The target, an HTH arsR-type domain-containing protein, has the sequence: MIEEQPSEPVCSPDSCRPVMTPEKALDLAGMFKALADPVRLRIASIVACCPAGEICMGDIAAEFNVSGPTVSHHLRKLREAGLLVSERRATEVYYRLTPERLGAAFGELTLLGIAKGDGRS

The starting binder, an antibody Fv, has the sequence: VH: QVQLQQSGPRLVRPSQTLSLTCAISGDSVNSLSANWSWIRQSPSRGLEWLGRTLYVVRWFNDYAVSVKSRITVNPDTSRNQFTLQLNSVTPEDTALYYCARVHVLLSARGSKYFDYWGQGTLVTVSS VL: QSALTQPASVSGSPGQSITISCTGTSSDVRDENSVNWYQQHPDKAPKVLLYEASKRASGVSSRFSGSKSGNTASLTISGLQAEDQADYHCSSTGKFNTLVFGGGTKLTVL

The predicted pose of the binder on its target:
Amino acid sequence: MIEEQPSEPVCSPDSCRPVMTPEKALDLAGMFKALADPVRLRIASIVACCPAGEICMGDIAAEFNVSGPTVSHHLRKLREAGLLVSERRATEVYYRLTPERLGAAFGELTLLGIAKGDGRS
Amino acid sequence: QVQLQQSGPRLVRPSQTLSLTCAISGDSVNSLSANWSWIRQSPSRGLEWLGRTLYVVRWFNDYAVSVKSRITVNPDTSRNQFTLQLNSVTPEDTALYYCARVHVLLSARGSKYFDYWGQGTLVTVSS
Amino acid sequence: QSALTQPASVSGSPGQSITISCTGTSSDVRDENSVNWYQQHPDKAPKVLLYEASKRASGVSSRFSGSKSGNTASLTISGLQAEDQADYHCSSTGKFNTLVFGGGTKLTVL
Repeated sequence: MIEEQPSEPVCSPDSCRPVMTPEKALDLAGMFKALADPVRLRIASIVACCPAGEICMGDIAAEFNVSGPTVSHHLRKLREAGLLVSERRATEVYYRLTPERLGAAFGELTLLGIAKGDGRS
Repeated sequence: QVQLQQSGPRLVRPSQTLSLTCAISGDSVNSLSANWSWIRQSPSRGLEWLGRTLYVVRWFNDYAVSVKSRITVNPDTSRNQFTLQLNSVTPEDTALYYCARVHVLLSARGSKYFDYWGQGTLVTVSS
Repeated sequence: QSALTQPASVSGSPGQSITISCTGTSSDVRDENSVNWYQQHPDKAPKVLLYEASKRASGVSSRFSGSKSGNTASLTISGLQAEDQADYHCSSTGKFNTLVFGGGTKLTVL
């Protein structure tokens, strides 16, 4: 067990948020690990900013000076973390974001009180 | 808790645009942990997911291939609602239309199920 | 269109167990987390029973259980009761952020 319940509360029940479960922590860490790479961050931004909402691997590779096999490796890492979905169309593979995963992750950080950006704090 | 209230016309003529509204209470249309869908149901097709909208840092949309060329789902944060527009309708678009909230599960790699539904609107397309 | 196949109807007597299948291609019925089951009574919206193939939604009786083997998900209702008479739908994540439903199964309680 990575986390132990305290025998006596370290904070008041009214001021504490629920402790993140081991399952959520594992999933969230995997997603951030996939994004902890300069190339993958840039790929994610390119896919996010594409007006069509989807983009093929060739067009991604054209946006920066990285080889096709390198782009494919990074796309696989993002897809395995659930940040992208892909579809083969003829000789190309197209990619879209799964934006709800990022949204839910930011929601978890907000519940921790760490990433509050509003004036309600 | 969360409630979805539908409104819109129940009769639409062929070639016109079907337009429905779903008003949300108990949640926000731009909530980071949810996204918002339209689904229809007919005896011949059963349940059919049509499309969705969601907000992260901007609005995203996804649509079923069968209606992709004709559908738009628009959010409205000021009224806390989202709308369905389906262009160029035919009698085959006659169905019971639902709006629904999609619950997104982090611990299950974004598993998605519809946890709150509107009351349904039976839309008839005929002259 | 539906890539998920369900039997059109099933029936059972009170107290019995029944099973409803939902079969698709490997891309439509993923083995980890995409299959959901909904119950729909006449003139009502669907209500989620199971998610992730086997997890019960809040307030759902333990008489409802689910499993998945290969490309087939199964919903089992034990101790069948009259109020279980309804339509049952499976759904799965489709390609490219889409969702698909099965054709639906009408359960009749004899």

Numbering is sequential along each chain. Antibody residues carry the prefix VH or VL, and residues without a prefix belong to the target. All structures and binding outcomes described here are computed, not measured.

The site centres on the target helix running from P99 to E108 and the strand leading into it. In CDR-H2, VH L54, VH V56 and VH F60 gather around P99, while VH R52 and, from CDR-H3, VH K112 form salt bridges with E100. VH L32 and VH L106 lie further along the helix. From CDR-L3, VL F96 rests on the strands carrying V85 to E87 and Y94 to R96.

The first step, VH L32D + VL F96Y, decreases predicted affinity. In the starting design, VH L32 lies against G103 and shares a backbone hydrogen bond with A104. Aspartate would bring a charge to that close contact, and tyrosine would add a hydroxyl where VL F96 covers the strands. Either group could be costly to bury, but the variant cannot be placed reliably on the target, and the two effects are not separated.

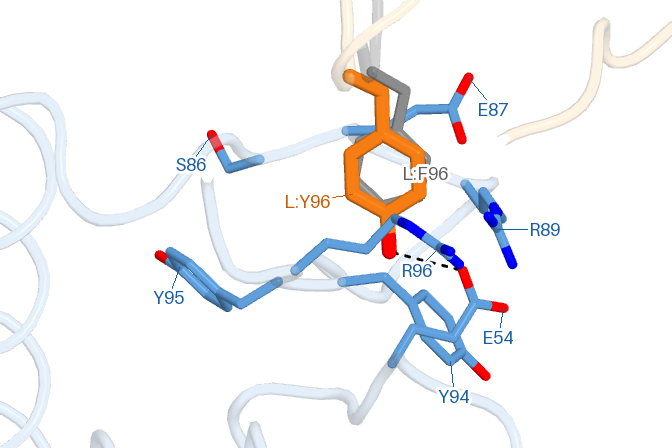
VL F96Y beside target E54, E87, Y94 and R96, with the old side chain in gray, the new one in orange and target residues in blue. Here and below, any dashes link polar atoms that lie close in one sampled model; a bond that most other predictions lack is treated as absent in the text.

With VH V56L + VH F60V, the modelled interaction gets much weaker. VH V56 ordinarily fits against P99 and G103, and VH F60 against L97 and P99. No dependable pose emerges for the variant. Both replacements are hydrophobic, which suggests a problem of shape: leucine may crowd the helix, or valine may fall short of the surface that the ring covers.

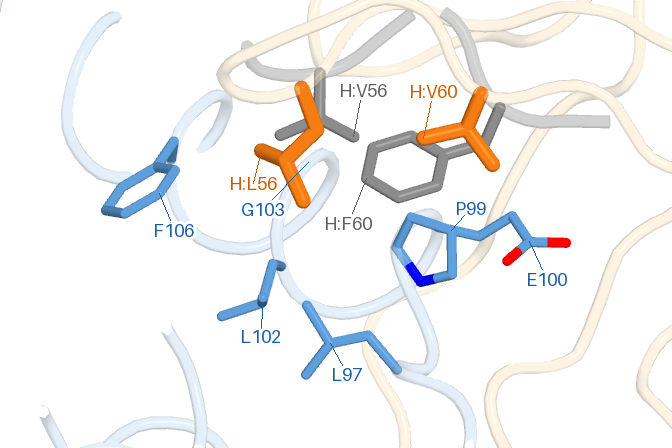
VH V56L + VH F60V near target L97, P99, L102 and G103.

VH F60M alone sharply lowers predicted affinity. The new contacts are uncertain, but here the loss belongs to a single position. Methionine is nonpolar and fairly long, so the surface at L97 and P99 appears to need something more, probably the broad, rigid face of an aromatic ring.

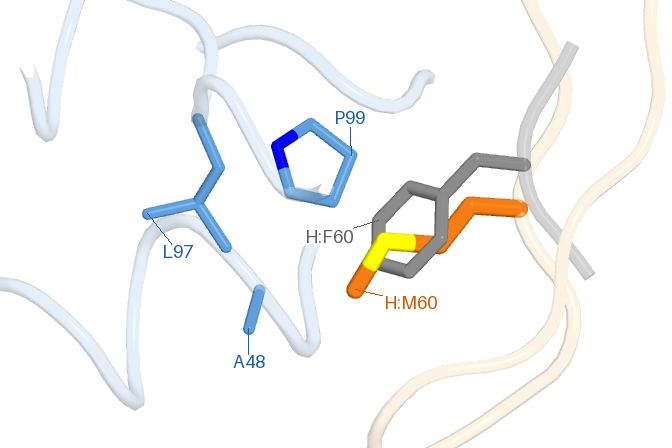
VH F60M with target A48, L97 and P99.

The pair VH N35Q + VH S107R weakens the modelled interaction. Both original residues are marginal contacts, VH N35 grazing E100 and VH S107 grazing E23 and D27. Longer side chains might seem suited to reach these acidic groups, arginine especially, but the variant has no well-defined pose, and the contacts do not explain the loss.

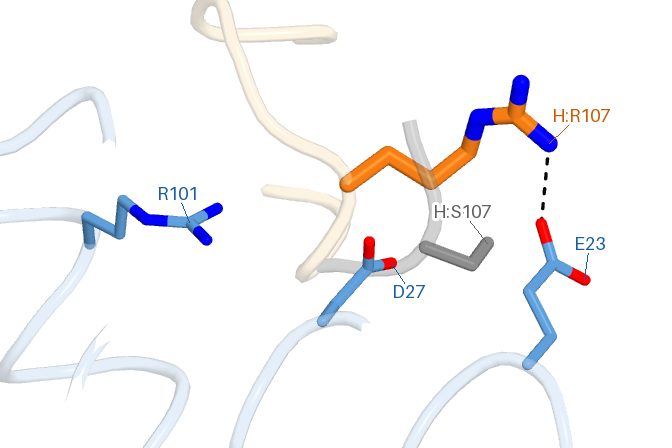
VH S107R near target E23, D27 and R101.

After VH R52H, predicted affinity is essentially unchanged. The shorter, mostly neutral histidine gives up the salt bridge and only brushes E100. Elsewhere, VL K95 gains contact with E87 and VL N97 with T98. These gains may offset the loss, or the bridge may add little when VH K112 is also available to E100. The starting design remains the running best.

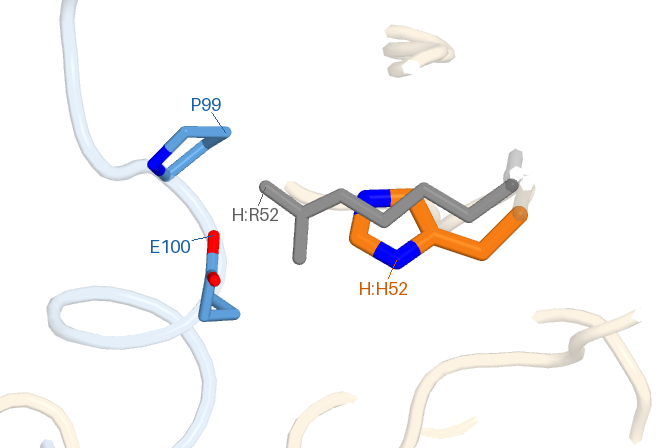
VH R52H beside target P99 and E100.

VH L54R produces a large decrease in predicted affinity. The leucine sits against P99 and E100, whereas the arginine variant has no trustworthy placement. Although the nearby glutamate offers an opposite charge, the position seems to depend on compact nonpolar packing against the proline, which a long, strongly hydrated side chain would replace poorly.

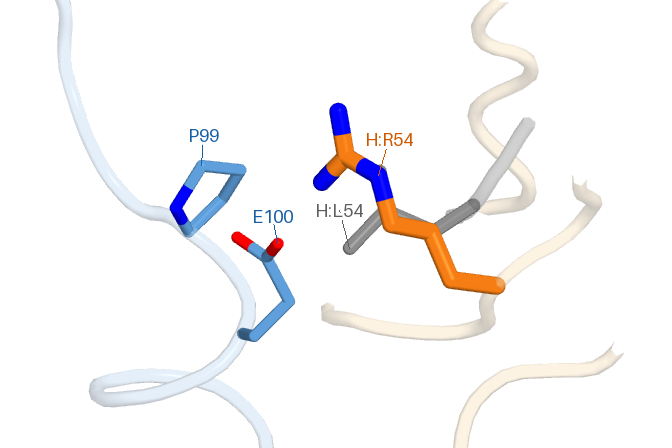
VH L54R beside target P99 and E100.

When the mutations are VH L54R + VH R58F, the modelled interaction is again far weaker than that of the running best. Phenylalanine cannot reproduce the side-chain hydrogen bond from VH R58 to the backbone of A48, and the binding mode is once more unresolved. Because VH L54R is so damaging alone, this step shows only that VH R58F does not rescue it.

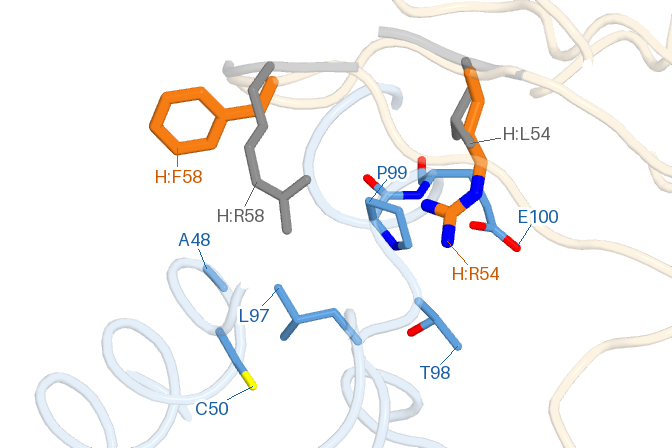
VH L54R + VH R58F laid onto the earlier design's pose, with target A48, C50 and L97 to E100.

With VH F60W, predicted affinity increases. Tryptophan keeps the contacts that phenylalanine makes with L97 and P99 and also reaches A48. Taken with the methionine result, this suggests that the patch rewards a flat aromatic surface and has room for a larger one. The mutation is carried forward in the new running best.

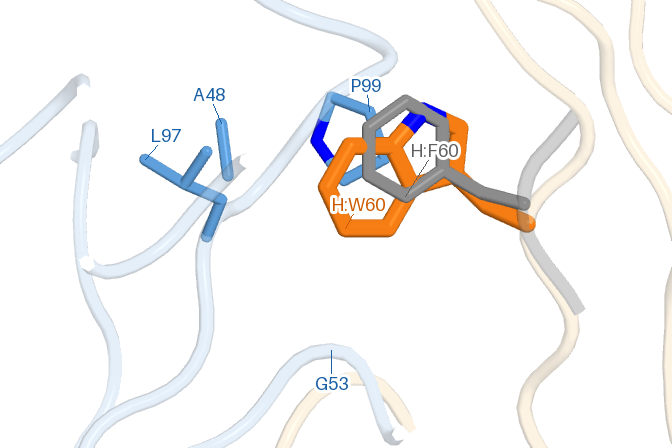
VH F60W among target A48, G53, L97 and P99.

On that background, VH L54Y + VH V56A greatly weakens the modelled interaction. In the running best, VH L54 meets P99 and E100, and VH V56 meets P99, L102 and G103. Tyrosine may be too bulky for the first position, and alanine too small to fill the second. Without a reliable pose or either mutation tested alone, neither can be singled out.

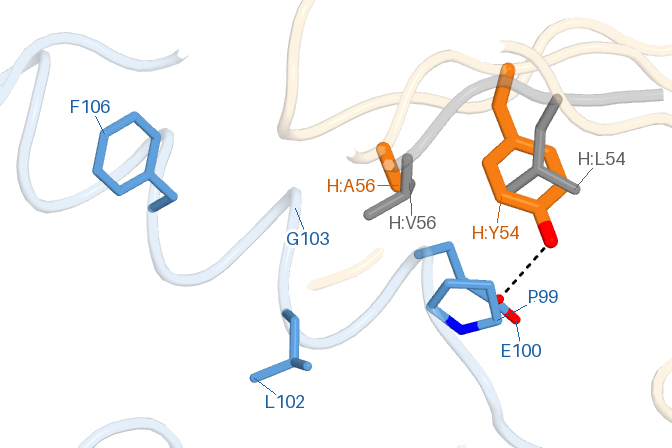
VH L54Y + VH V56A along target P99, E100, L102, G103 and F106.

VH Y55F leaves predicted affinity about where it is. Removing the hydroxyl ends the contact with R120, and the phenylalanine finds no steady partner. A potentially repulsive approach between VH K68 and R89 also disappears. The changes may cancel or may both be minor, and the tyrosine is retained.

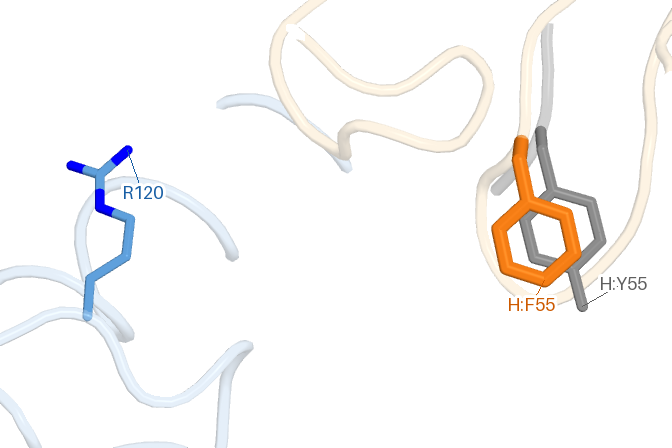
VH Y55F with target R120.

The modelled interaction holds steady under VH V104Q + VH S107N. At VH 104, glutamine lies against E100 as valine does. VH N107 hydrogen-bonds to D27, which the serine scarcely reaches, but it does so through its backbone, so the bond need not depend on asparagine. Neither mutation is kept.

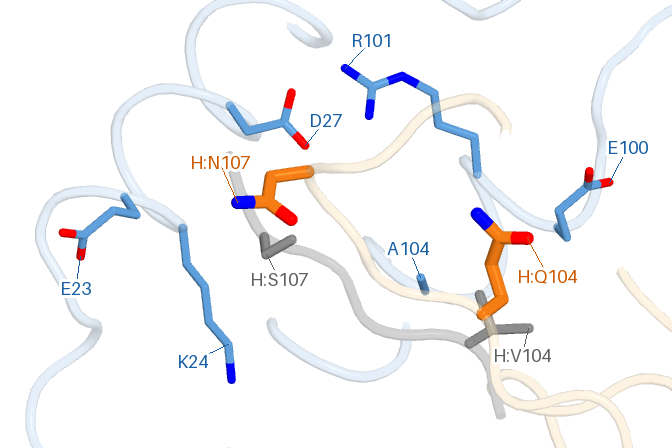
VH V104Q + VH S107N near target E23, D27, E100 and R101.

VL F96M makes the modelled interaction stronger. Methionine touches the same residues as phenylalanine: E54, V85 to E87 and Y94 to R96. Meanwhile, VL K95 gains contact with E87, and VH L32 loses its packing against G103. The contacts alone do not clearly account for the gain, though a flexible chain may follow these strands more closely than a ring can. VL F96M joins VH F60W in the running best.

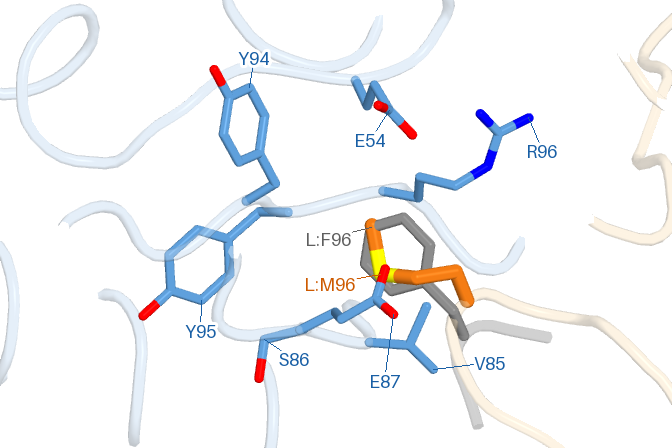
VL F96M with target E54, V85 to E87 and Y94 to R96.

For VH N30T + VH V57F, predicted affinity rises. Neither original residue has a stable target contact. VH F57 now packs against F106, while VH T30 only skims D118. The meeting of two aromatic side chains is a plausible source of the gain, but no variant isolates it. The surroundings also shift: VH L32 regains G103, VH V56 meets L102 and VH L106 meets A105, while VH S107 loses backbone hydrogen bonds to D27 and R101. Both mutations are carried forward.

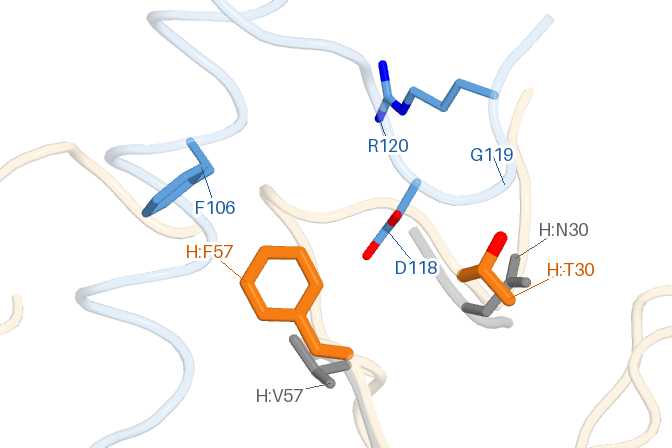
VH N30T + VH V57F near target F106 and D118 to R120.

VH R58L + VH L106W decreases predicted affinity. VH L58 loses the hydrogen bond to the A48 backbone and makes no lasting contact in its place. VH W106 keeps the leucine's contacts with K24, D27, L28, A104 and A105, and adds M31 and R101. VH K112 gains packing against E100, but VH A108 loses both its backbone hydrogen bond to D27 and its contact with A81. The cost could come from the missing arginine, from tryptophan displacing its own loop, or from both.

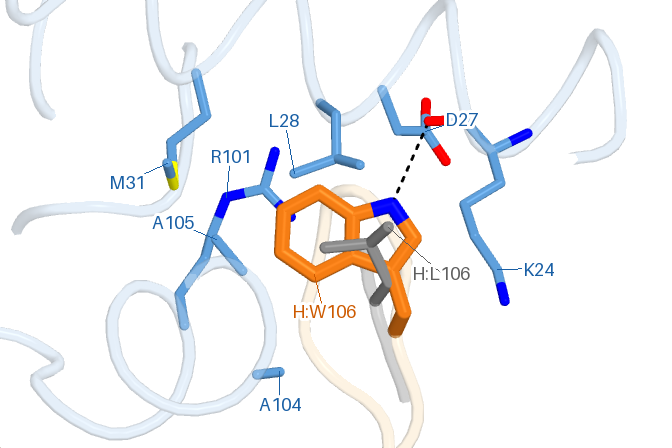
VH L106W among target K24, D27, L28, M31, R101, A104 and A105.

VH L106M has no appreciable effect on predicted affinity. Methionine preserves the contacts with K24, L28, A104 and A105 and exchanges D27 for E108. This space between helices seems to accept either medium-sized nonpolar side chain, and the running best keeps its leucine.

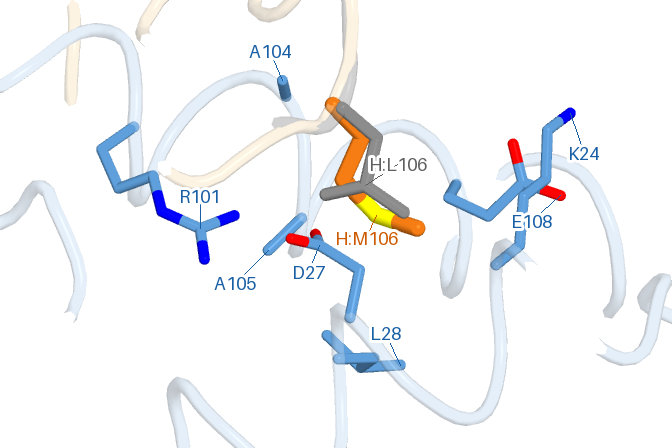
VH L106M among target K24, D27, L28, A104, A105 and E108.

The best design overall carries VH N30T + VH V57F + VH F60W + VL F96M. Its predicted affinity is far higher than that of the starting design, and its interface is modelled with confidence.

Its sequence is: VH: QVQLQQSGPRLVRPSQTLSLTCAISGDSVTSLSANWSWIRQSPSRGLEWLGRTLYVFRWWNDYAVSVKSRITVNPDTSRNQFTLQLNSVTPEDTALYYCARVHVLLSARGSKYFDYWGQGTLVTVSS VL: QSALTQPASVSGSPGQSITISCTGTSSDVRDENSVNWYQQHPDKAPKVLLYEASKRASGVSSRFSGSKSGNTASLTISGLQAEDQADYHCSSTGKMNTLVFGGGTKLTVL

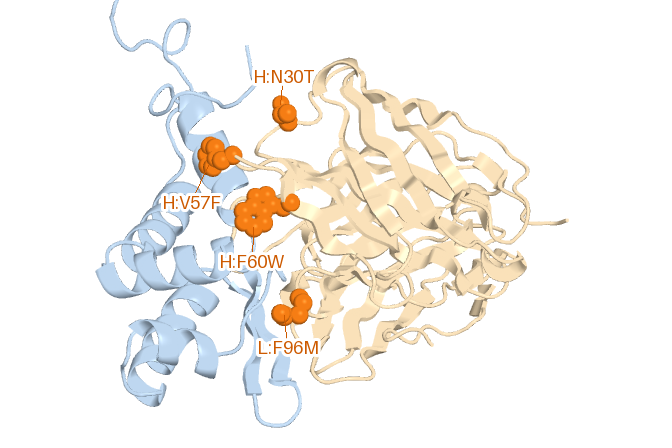
The whole final complex, with the target in pale blue, the binder in pale orange and the side chains that differ from the start as orange spheres.

Against this target, the predictions favor closely fitted nonpolar packing around P99 and along its helix. CDR-H2 supplies much of it, with leucine at VH 54, valine at VH 56 and a large aromatic at VH 60, where tryptophan is the best of those tried. Phenylalanine at VH 57, favored together with threonine at VH 30, extends the packing to F106. Leucine or methionine serves at VH 106, and on the strands methionine is preferred to phenylalanine at VL 96.

Polar contacts surround this core in the best model. VH K112 and VH R52 pair with E100, although histidine is tolerated at VH 52. VH D62 pairs with R96, VL K95 pairs with E87, and VH R58 hydrogen-bonds to the backbone of A48.

The clearest choices to avoid are arginine at VH 54 and loss of the aromatic ring at VH 60. The predictions also caution against resizing VH V56, adding polarity at VH 32 and VL 96, lengthening VH N35 and VH S107 together, and combining leucine at VH 58 with tryptophan at VH 106, though each of these warnings rests only on paired mutations.